Side-chain changes in a minibinder against a bacterial EVE domain-containing protein

The target was an EVE domain-containing protein from bacteria.

Target sequence: MFAIKAEISDPRVNAFTFTAQKTMYGGKHIAKGDTVFVFASENEGGQGLIARGIVTSVEAIAKKHGVTRQTPRVSISVRRTALAERTLGRSDLKQFTDWNDGRPGTELNFKFYRQATNKIVGISEEAAAFLSGFF

Starting binder sequence: QTLADMREKLSMAEDVLTDAIEEGLTPFARGVARIVRRMRRALARADVAAARREFNALMPLVMREEEEHEERQRQ

Predicted complex (target, then binder):
Amino acid sequence: MFAIKAEISDPRVNAFTFTAQKTMYGGKHIAKGDTVFVFASENEGGQGLIARGIVTSVEAIAKKHGVTRQTPRVSISVRRTALAERTLGRSDLKQFTDWNDGRPGTELNFKFYRQATNKIVGISEEAAAFLSGFF
Amino acid sequence: QTLADMREKLSMAEDVLTDAIEEGLTPFARGVARIVRRMRRALARADVAAARREFNALMPLVMREEEEHEERQRQ
């Protein structure tokens, strides 16, 4: 399963479009039909976890020639299937700092809030189950 | 901890390195590159404990870089 943190203008829309997003931690494998959890970037005024949805399209972005190391990027469309009923953001996750404890909060803290860039990431089944409890 | 677990963590560390290089964070990228090299060597000899120690050393670097990033955003 997957999660995205991005700038969100209107968190209540029923369809999201995300253009040329960085992918990390297995996020480059996102495909049509995949479940994705949507986080509204707090650095751009968002509130963290806002939605869950299904990927409806994926377009991989061509790599620039002459750059030997570059983060893979994709554009995706997402149909929203649920709105989050409880808040989850950086302040809730930042306390998960025992990096080998195997907890979902620690995974999400590392993948989203220890490098503050917007991105699409792969998440474990355990992290997806944890997030589902907010819906 | 299994060898497969540590290979997955190496992949995560390599993604951190790629992002750090792309963002031009040179001192951070050098620190991460050293850790990635050491993890690769440890895993080449199936030394899970050494790879774990190197991955654990990554976390303070990531936390410091995040603190510096937040400081830059306030200016």

All structures and effects on binding were computed, and would have to be confirmed by experiment.

Trial 1 made V62F in binder helix 3, which outperformed the starting design in silico. Valine had rested against target Arg114, whereas phenylalanine reached target Phe110 and Tyr113, suggesting that a large ring suited this aromatic patch. Binder Val16 and Phe55 gained packing on target Phe110 and Trp99, respectively, as binder Met59 and Met63 lost it. This variant became the reference.

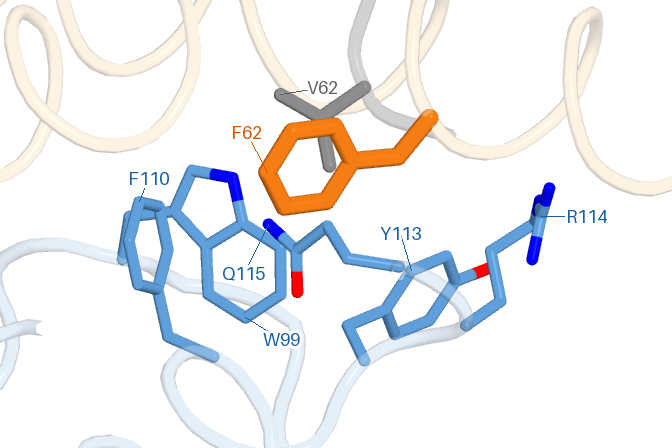
V62F near target Trp99, Phe110, Tyr113, Arg114 and Gln115, with the old side chain gray, the new one orange and target residues blue. Dashes in these pictures mark polar contacts in a single prediction; a bond that most other predictions lack is treated as absent in the text.

Trial 2, E22D+M63V, was favored over the reference by the calculation. In binder helix 1, the shorter Asp22 still lay against target Gln70 and hydrogen-bonded to the Thr71 backbone, but gave up glutamate's additional bond to Thr71. Binder Met63 had only grazed target Tyr113, and Val63 made no lasting contact. Binder Leu17 picked up packing on target Arg69. Neither change could be credited alone, and both were carried forward.

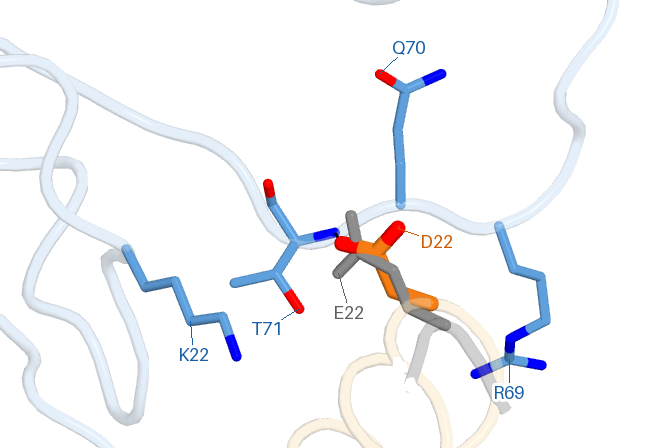
E22D beside target Lys22, Arg69, Gln70 and Thr71.

In trial 3, F62D was predicted to be damaging. In the current reference, the binder's ring lay against target Trp99, Phe110, Arg114 and Gln115. Aspartate retained only Arg114, with which it formed a salt bridge. The charge pair apparently could not make up for the lost aromatic packing, and Phe62 stayed.

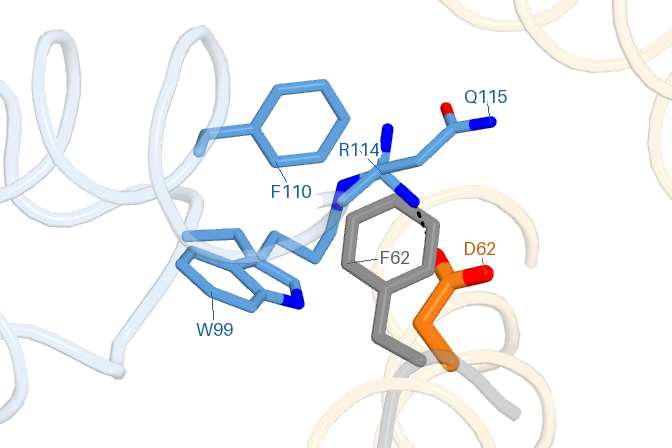
F62D with target Trp99, Phe110, Arg114 and Gln115.

Trial 4 introduced V63I in helix 3 and was predicted to be tolerated, with no clear gain or loss. Neither side chain held a steady contact with the target, so the extra methylene probably had nothing to engage. The reference kept Val63.

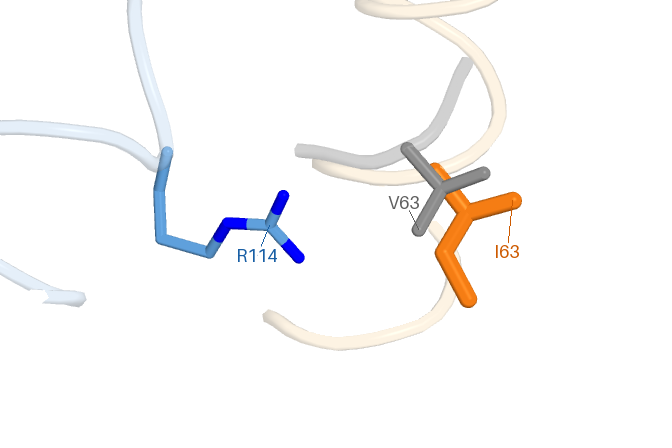
V63I near target Arg114.

Trial 5, F62L, came out about level with the reference in silico. Leucine kept the packing on target Phe110 and Arg114 but not on Trp99 or Gln115. Binder Met59 traded target Thr97 for Phe110, and binder Glu70 gained a salt bridge to target Arg90. A bulky aliphatic group thus seemed adequate here, perhaps helped by these adjustments, but the change was not adopted.

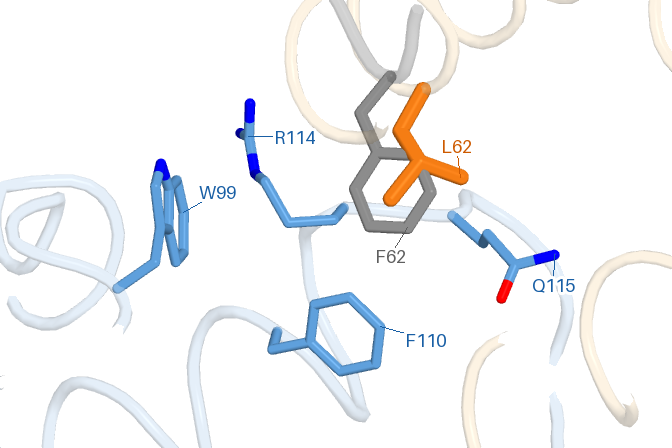
F62L among target Trp99, Phe110, Arg114 and Gln115.

Trial 6 combined E14P+N56S, which the calculation strongly disfavored. Binder Glu14 in helix 1 had only brushed target Arg69, while binder Asn56 in helix 3 had hydrogen-bonded to target Asn100. The variant could not be placed reliably on the target, so its contacts were unknown. Proline may have disrupted the helix and serine may have been too short for the bond, but the effects were not separated.

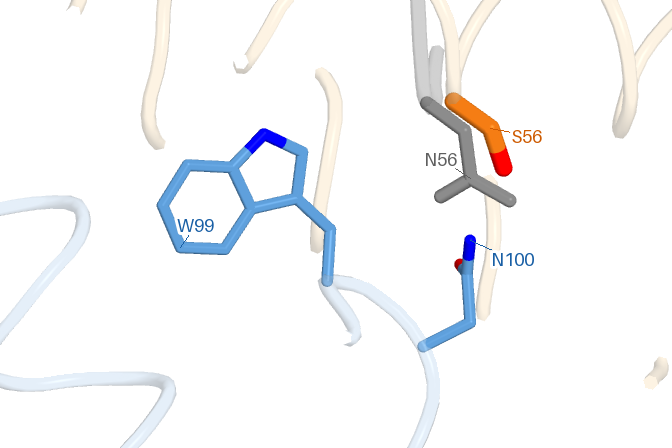
N56S near target Trp99 and Asn100, with the variant overlaid on the reference pose.

In trial 7, D22M+F62D underperformed in silico. Binder Met22 lay against target Val67 and Gln70 but lacked aspartate's hydrogen bond to the Thr71 backbone. Binder Asp62 again exchanged broad ring packing for a salt bridge to target Arg114. Since F62D had been unfavorable alone, the methionine's contribution remained unclear.

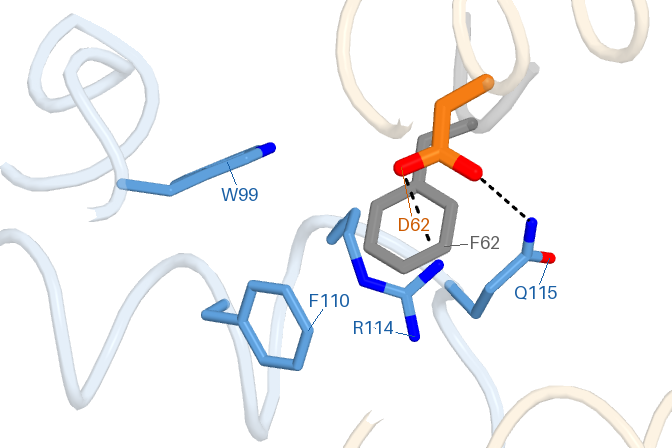
F62D shown against target Trp99, Phe110, Arg114 and Gln115.

The change in trial 8, F62A, was expected to hurt binding. Alanine merely skimmed target Arg114 and Gln115 and no longer reached Trp99 or Phe110. Together with the valine, aspartate and leucine results, this suggested that binder position 62 needed both bulk and hydrophobicity.

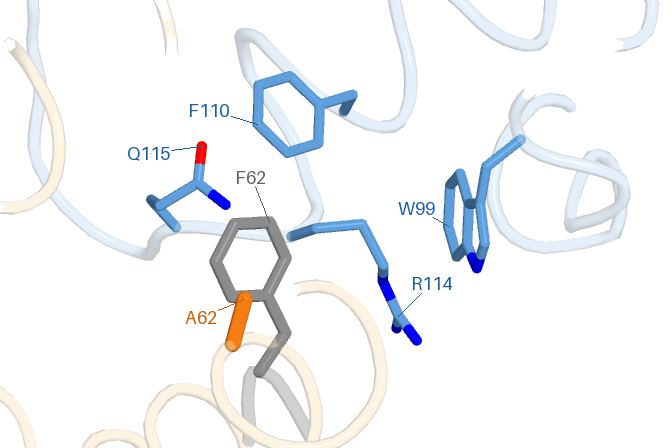
F62A alongside target Trp99, Phe110, Arg114 and Gln115.

Trial 9, Q1R+F62Y, was disfavored by the calculation. At the binder's N-terminus, Gln1 had rested on target Asn100, whereas arginine found no stable partner. Binder Tyr62 kept target Phe110, Arg114 and Gln115 but lost Trp99. Its hydroxyl may have fitted the nonpolar patch poorly, although the missing terminal contact could also have been responsible.

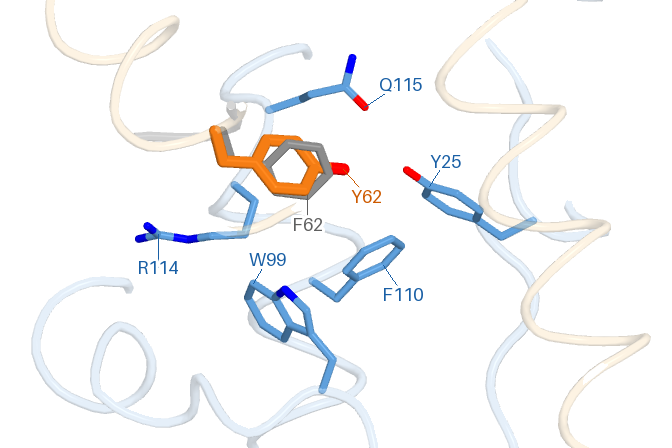
F62Y with target Tyr25, Trp99, Phe110, Arg114 and Gln115.

Trial 10 paired D19N+N56Y and was predicted to be advantageous. In binder helix 1, Asp19 had formed a salt bridge with target Lys22. Asparagine, whose amide both donates and accepts hydrogen bonds, bonded to target Lys22, Thr71 and Thr117 while staying against Met24. Binder Tyr56 replaced the hydrogen bond to target Asn100 with packing and bonded to target Asp98. Binder Asp22 also took up a salt bridge to target Lys22, and binder Glu23 bonded to target Thr117. The richer polar network plausibly explained the gain, though neither change was isolated. Both entered the reference.

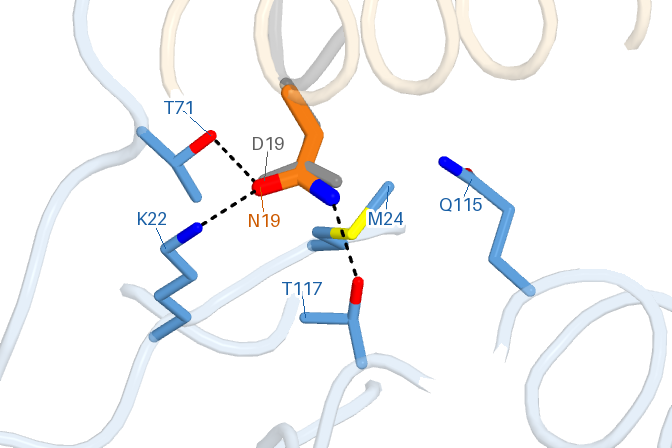
D19N among target Lys22, Met24, Thr71, Gln115 and Thr117.

Trial 11, E14V+Y56V, underperformed the new reference in silico by a wide margin. It removed the binder tyrosine that had engaged target Asp98 and Asn100, along with the glutamate that lightly touched target Arg69. No trustworthy bound arrangement emerged. Valine's low helix propensity could have mattered at either site, but the cause was unresolved.

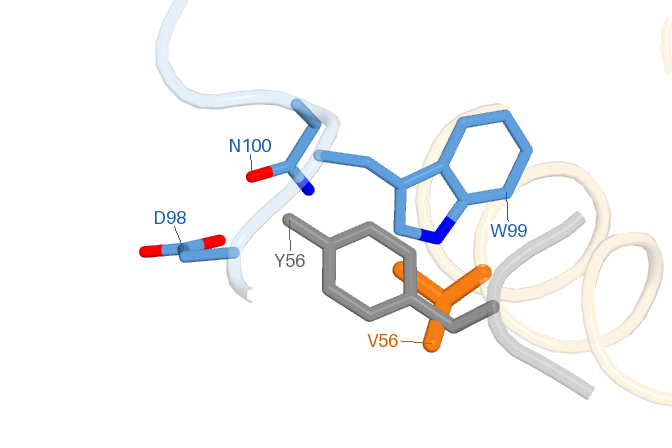
Y56V beside target Asp98, Trp99 and Asn100.

In trial 12, the calculation disfavored D15Q+F62L. In binder helix 1, Gln15 preserved aspartate's packing on target Tyr25 and the hydrogen bond to its backbone. Binder Leu62 lost target Trp99, binder Val16 lost Tyr25 and Phe110, and binder Phe28 lost Gln115. New contacts from binder Tyr56, Met59 and Glu70 apparently did not compensate. F62L had been tolerated only in an earlier reference, so the decline could not be assigned to D15Q alone.

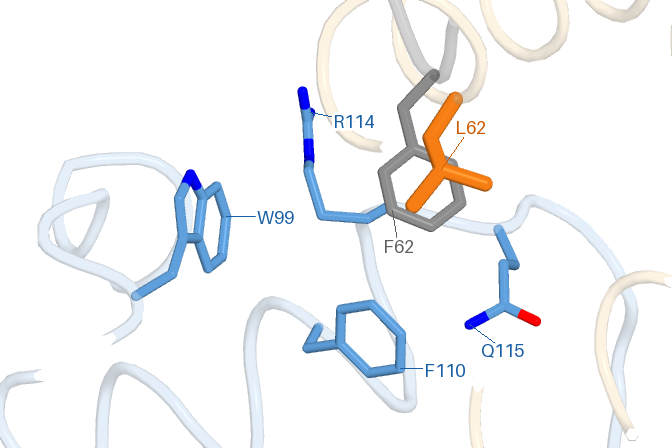
F62L near target Trp99, Phe110, Arg114 and Gln115.

Trial 13 made D22F, which was predicted to be damaging. The ring lay against target Lys22 and Gln70 but could supply neither aspartate's salt bridge to Lys22 nor its bond to the Thr71 backbone. Binder Asn19 and Glu23 also lost their hydrogen bonds to target Thr117. Nonpolar bulk seemed a poor substitute for a carboxylate in this network.

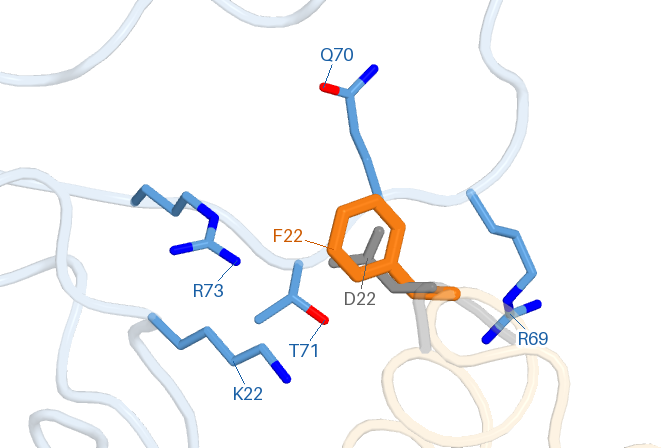
D22F with target Lys22, Arg69, Gln70, Thr71 and Arg73.

Trial 14, M12I in helix 1, was expected to hurt binding severely. Isoleucine touched target Tyr25 and Phe110, as methionine had. Elsewhere, binder Val16 lost target Phe110, binder Phe28 lost Gln115, and binder Tyr56 switched its hydrogen bond from target Asp98 to Asn100. The branched side chain may have fitted less well than flexible methionine, but the contacts did not fully explain so large a drop.

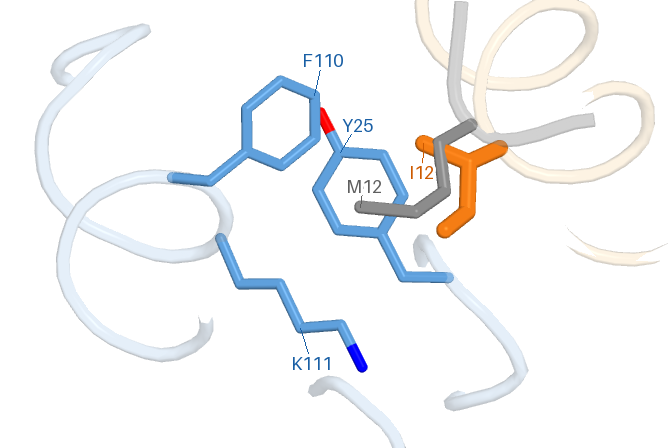
M12I beside target Tyr25, Phe110 and Lys111.

In trial 15, D15I+H69I was strongly disfavored by the calculation. Binder Ile15 rested on target Met24 and Tyr25 but could not reproduce aspartate's hydrogen bond to the Tyr25 backbone. In binder helix 3, His69 had leaned on target Ala116, whereas isoleucine made no persistent contact. Binder Gln1, Glu23 and Phe55 also lost interactions. Leaving a target backbone group without its partner may have been costly, though either change could have contributed.

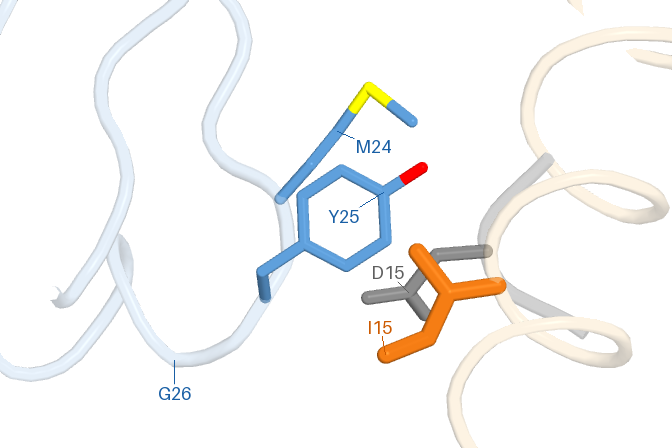
D15I next to target Met24, Tyr25 and Gly26.

Trial 16, I21V+D22E, underperformed in silico. Binder Val21 still met target Arg69, and binder Glu22 kept aspartate's interactions while engaging target Thr71 more extensively. However, binder Asn19 lost its hydrogen bond to that threonine, binder Thr18 lost its bond to target Arg69, and binder Val16 left target Phe110. The longer acid may have competed with Asn19, although the smaller valine was not ruled out.

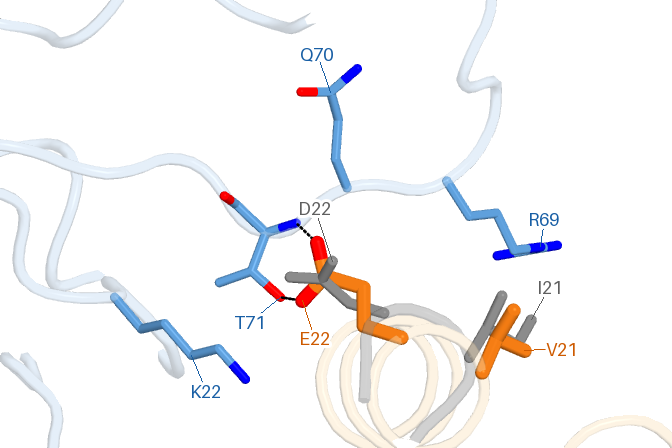
I21V+D22E near target Lys22, Arg69, Gln70 and Thr71.

Trial 17 combined Q1H+F62L and was expected to hurt. Binder His1 lacked glutamine's hydrogen bond to target Asn100, and binder Leu62 touched target Phe110, Arg114 and Gln115 but not Trp99. Among other shifts, binder Asp22 lost its salt bridge to target Lys22. As in trial 9, contacts with Asn100 and Trp99 were lost together, so their importance could not be separated.

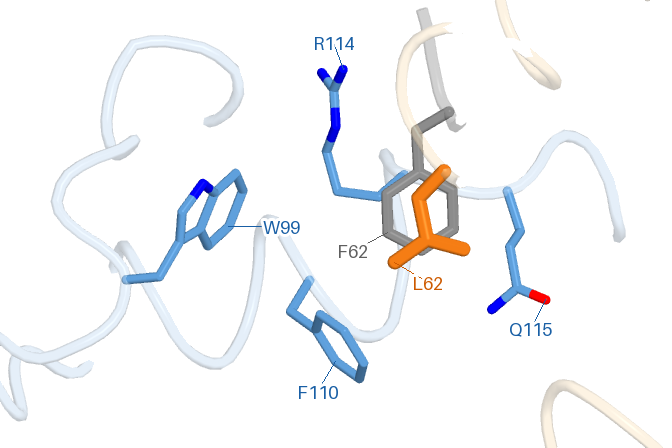
F62L with target Trp99, Phe110, Arg114 and Gln115.

In trial 18, E14A was predicted to be highly damaging. Binder Glu14 had made only glancing contact with target Arg69, yet the variant had no dependable placement on the target, as with the proline and valine variants at this site. The contacts did not explain this. Because alanine favors helices, helix disruption was an unlikely common cause, and a role for the glutamate's charge was one possibility.

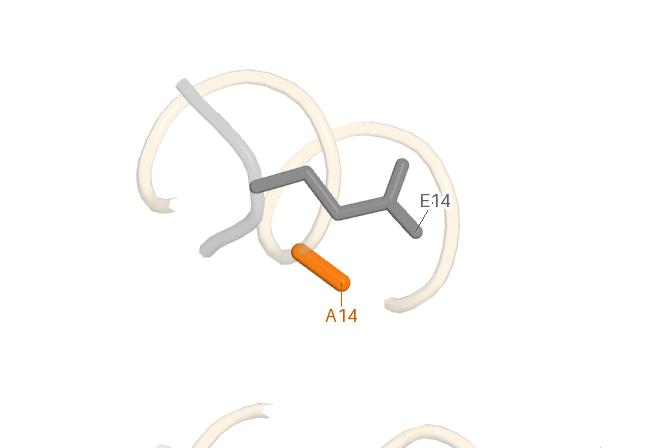
E14A overlaid on the reference pose, with no target residue near enough to draw.

The best design was the reference from trial 10, carrying D19N+E22D+N56Y+V62F+M63V. It far outperformed the starting design in silico, and its interface was predicted with confidence.

Final binder sequence: QTLADMREKLSMAEDVLTNAIDEGLTPFARGVARIVRRMRRALARADVAAARREFYALMPLFVREEEEHEERQRQ

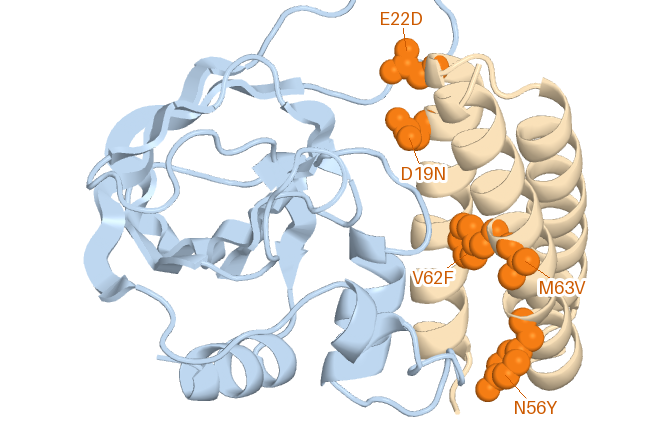
The whole final complex, with the target pale blue, the binder pale orange and side chains that differ from the start as orange spheres.

Overall, the predictions favored hydrophobic cover for target Tyr25, Trp99 and Phe110, supplied by binder Met12, Val16, Phe55, Leu58, Met59 and Phe62. Position 62 called for a large nonpolar side chain. Phenylalanine served well and leucine was tolerated as a single change, while valine, alanine and aspartate did worse. At position 12, methionine was strongly preferred to isoleucine.

Along the rest of helix 1, the predictions favored polar side chains matched to target groups: binder Asp15 for the Tyr25 backbone, and binder Asn19, Asp22 and Glu23 for the network around target Lys22, Thr71 and Thr117. Binder Thr18 and Ile21 held target Arg69. Binder Tyr56 and Gln1 engaged the target loop bearing Asp98 and Asn100, and binder His69 met target Ala116, although the evidence for these last residues came from paired changes. The calculations argued against trading hydrogen-bonding acids for nonpolar bulk, and against replacing binder Glu14, however slight its modelled contact.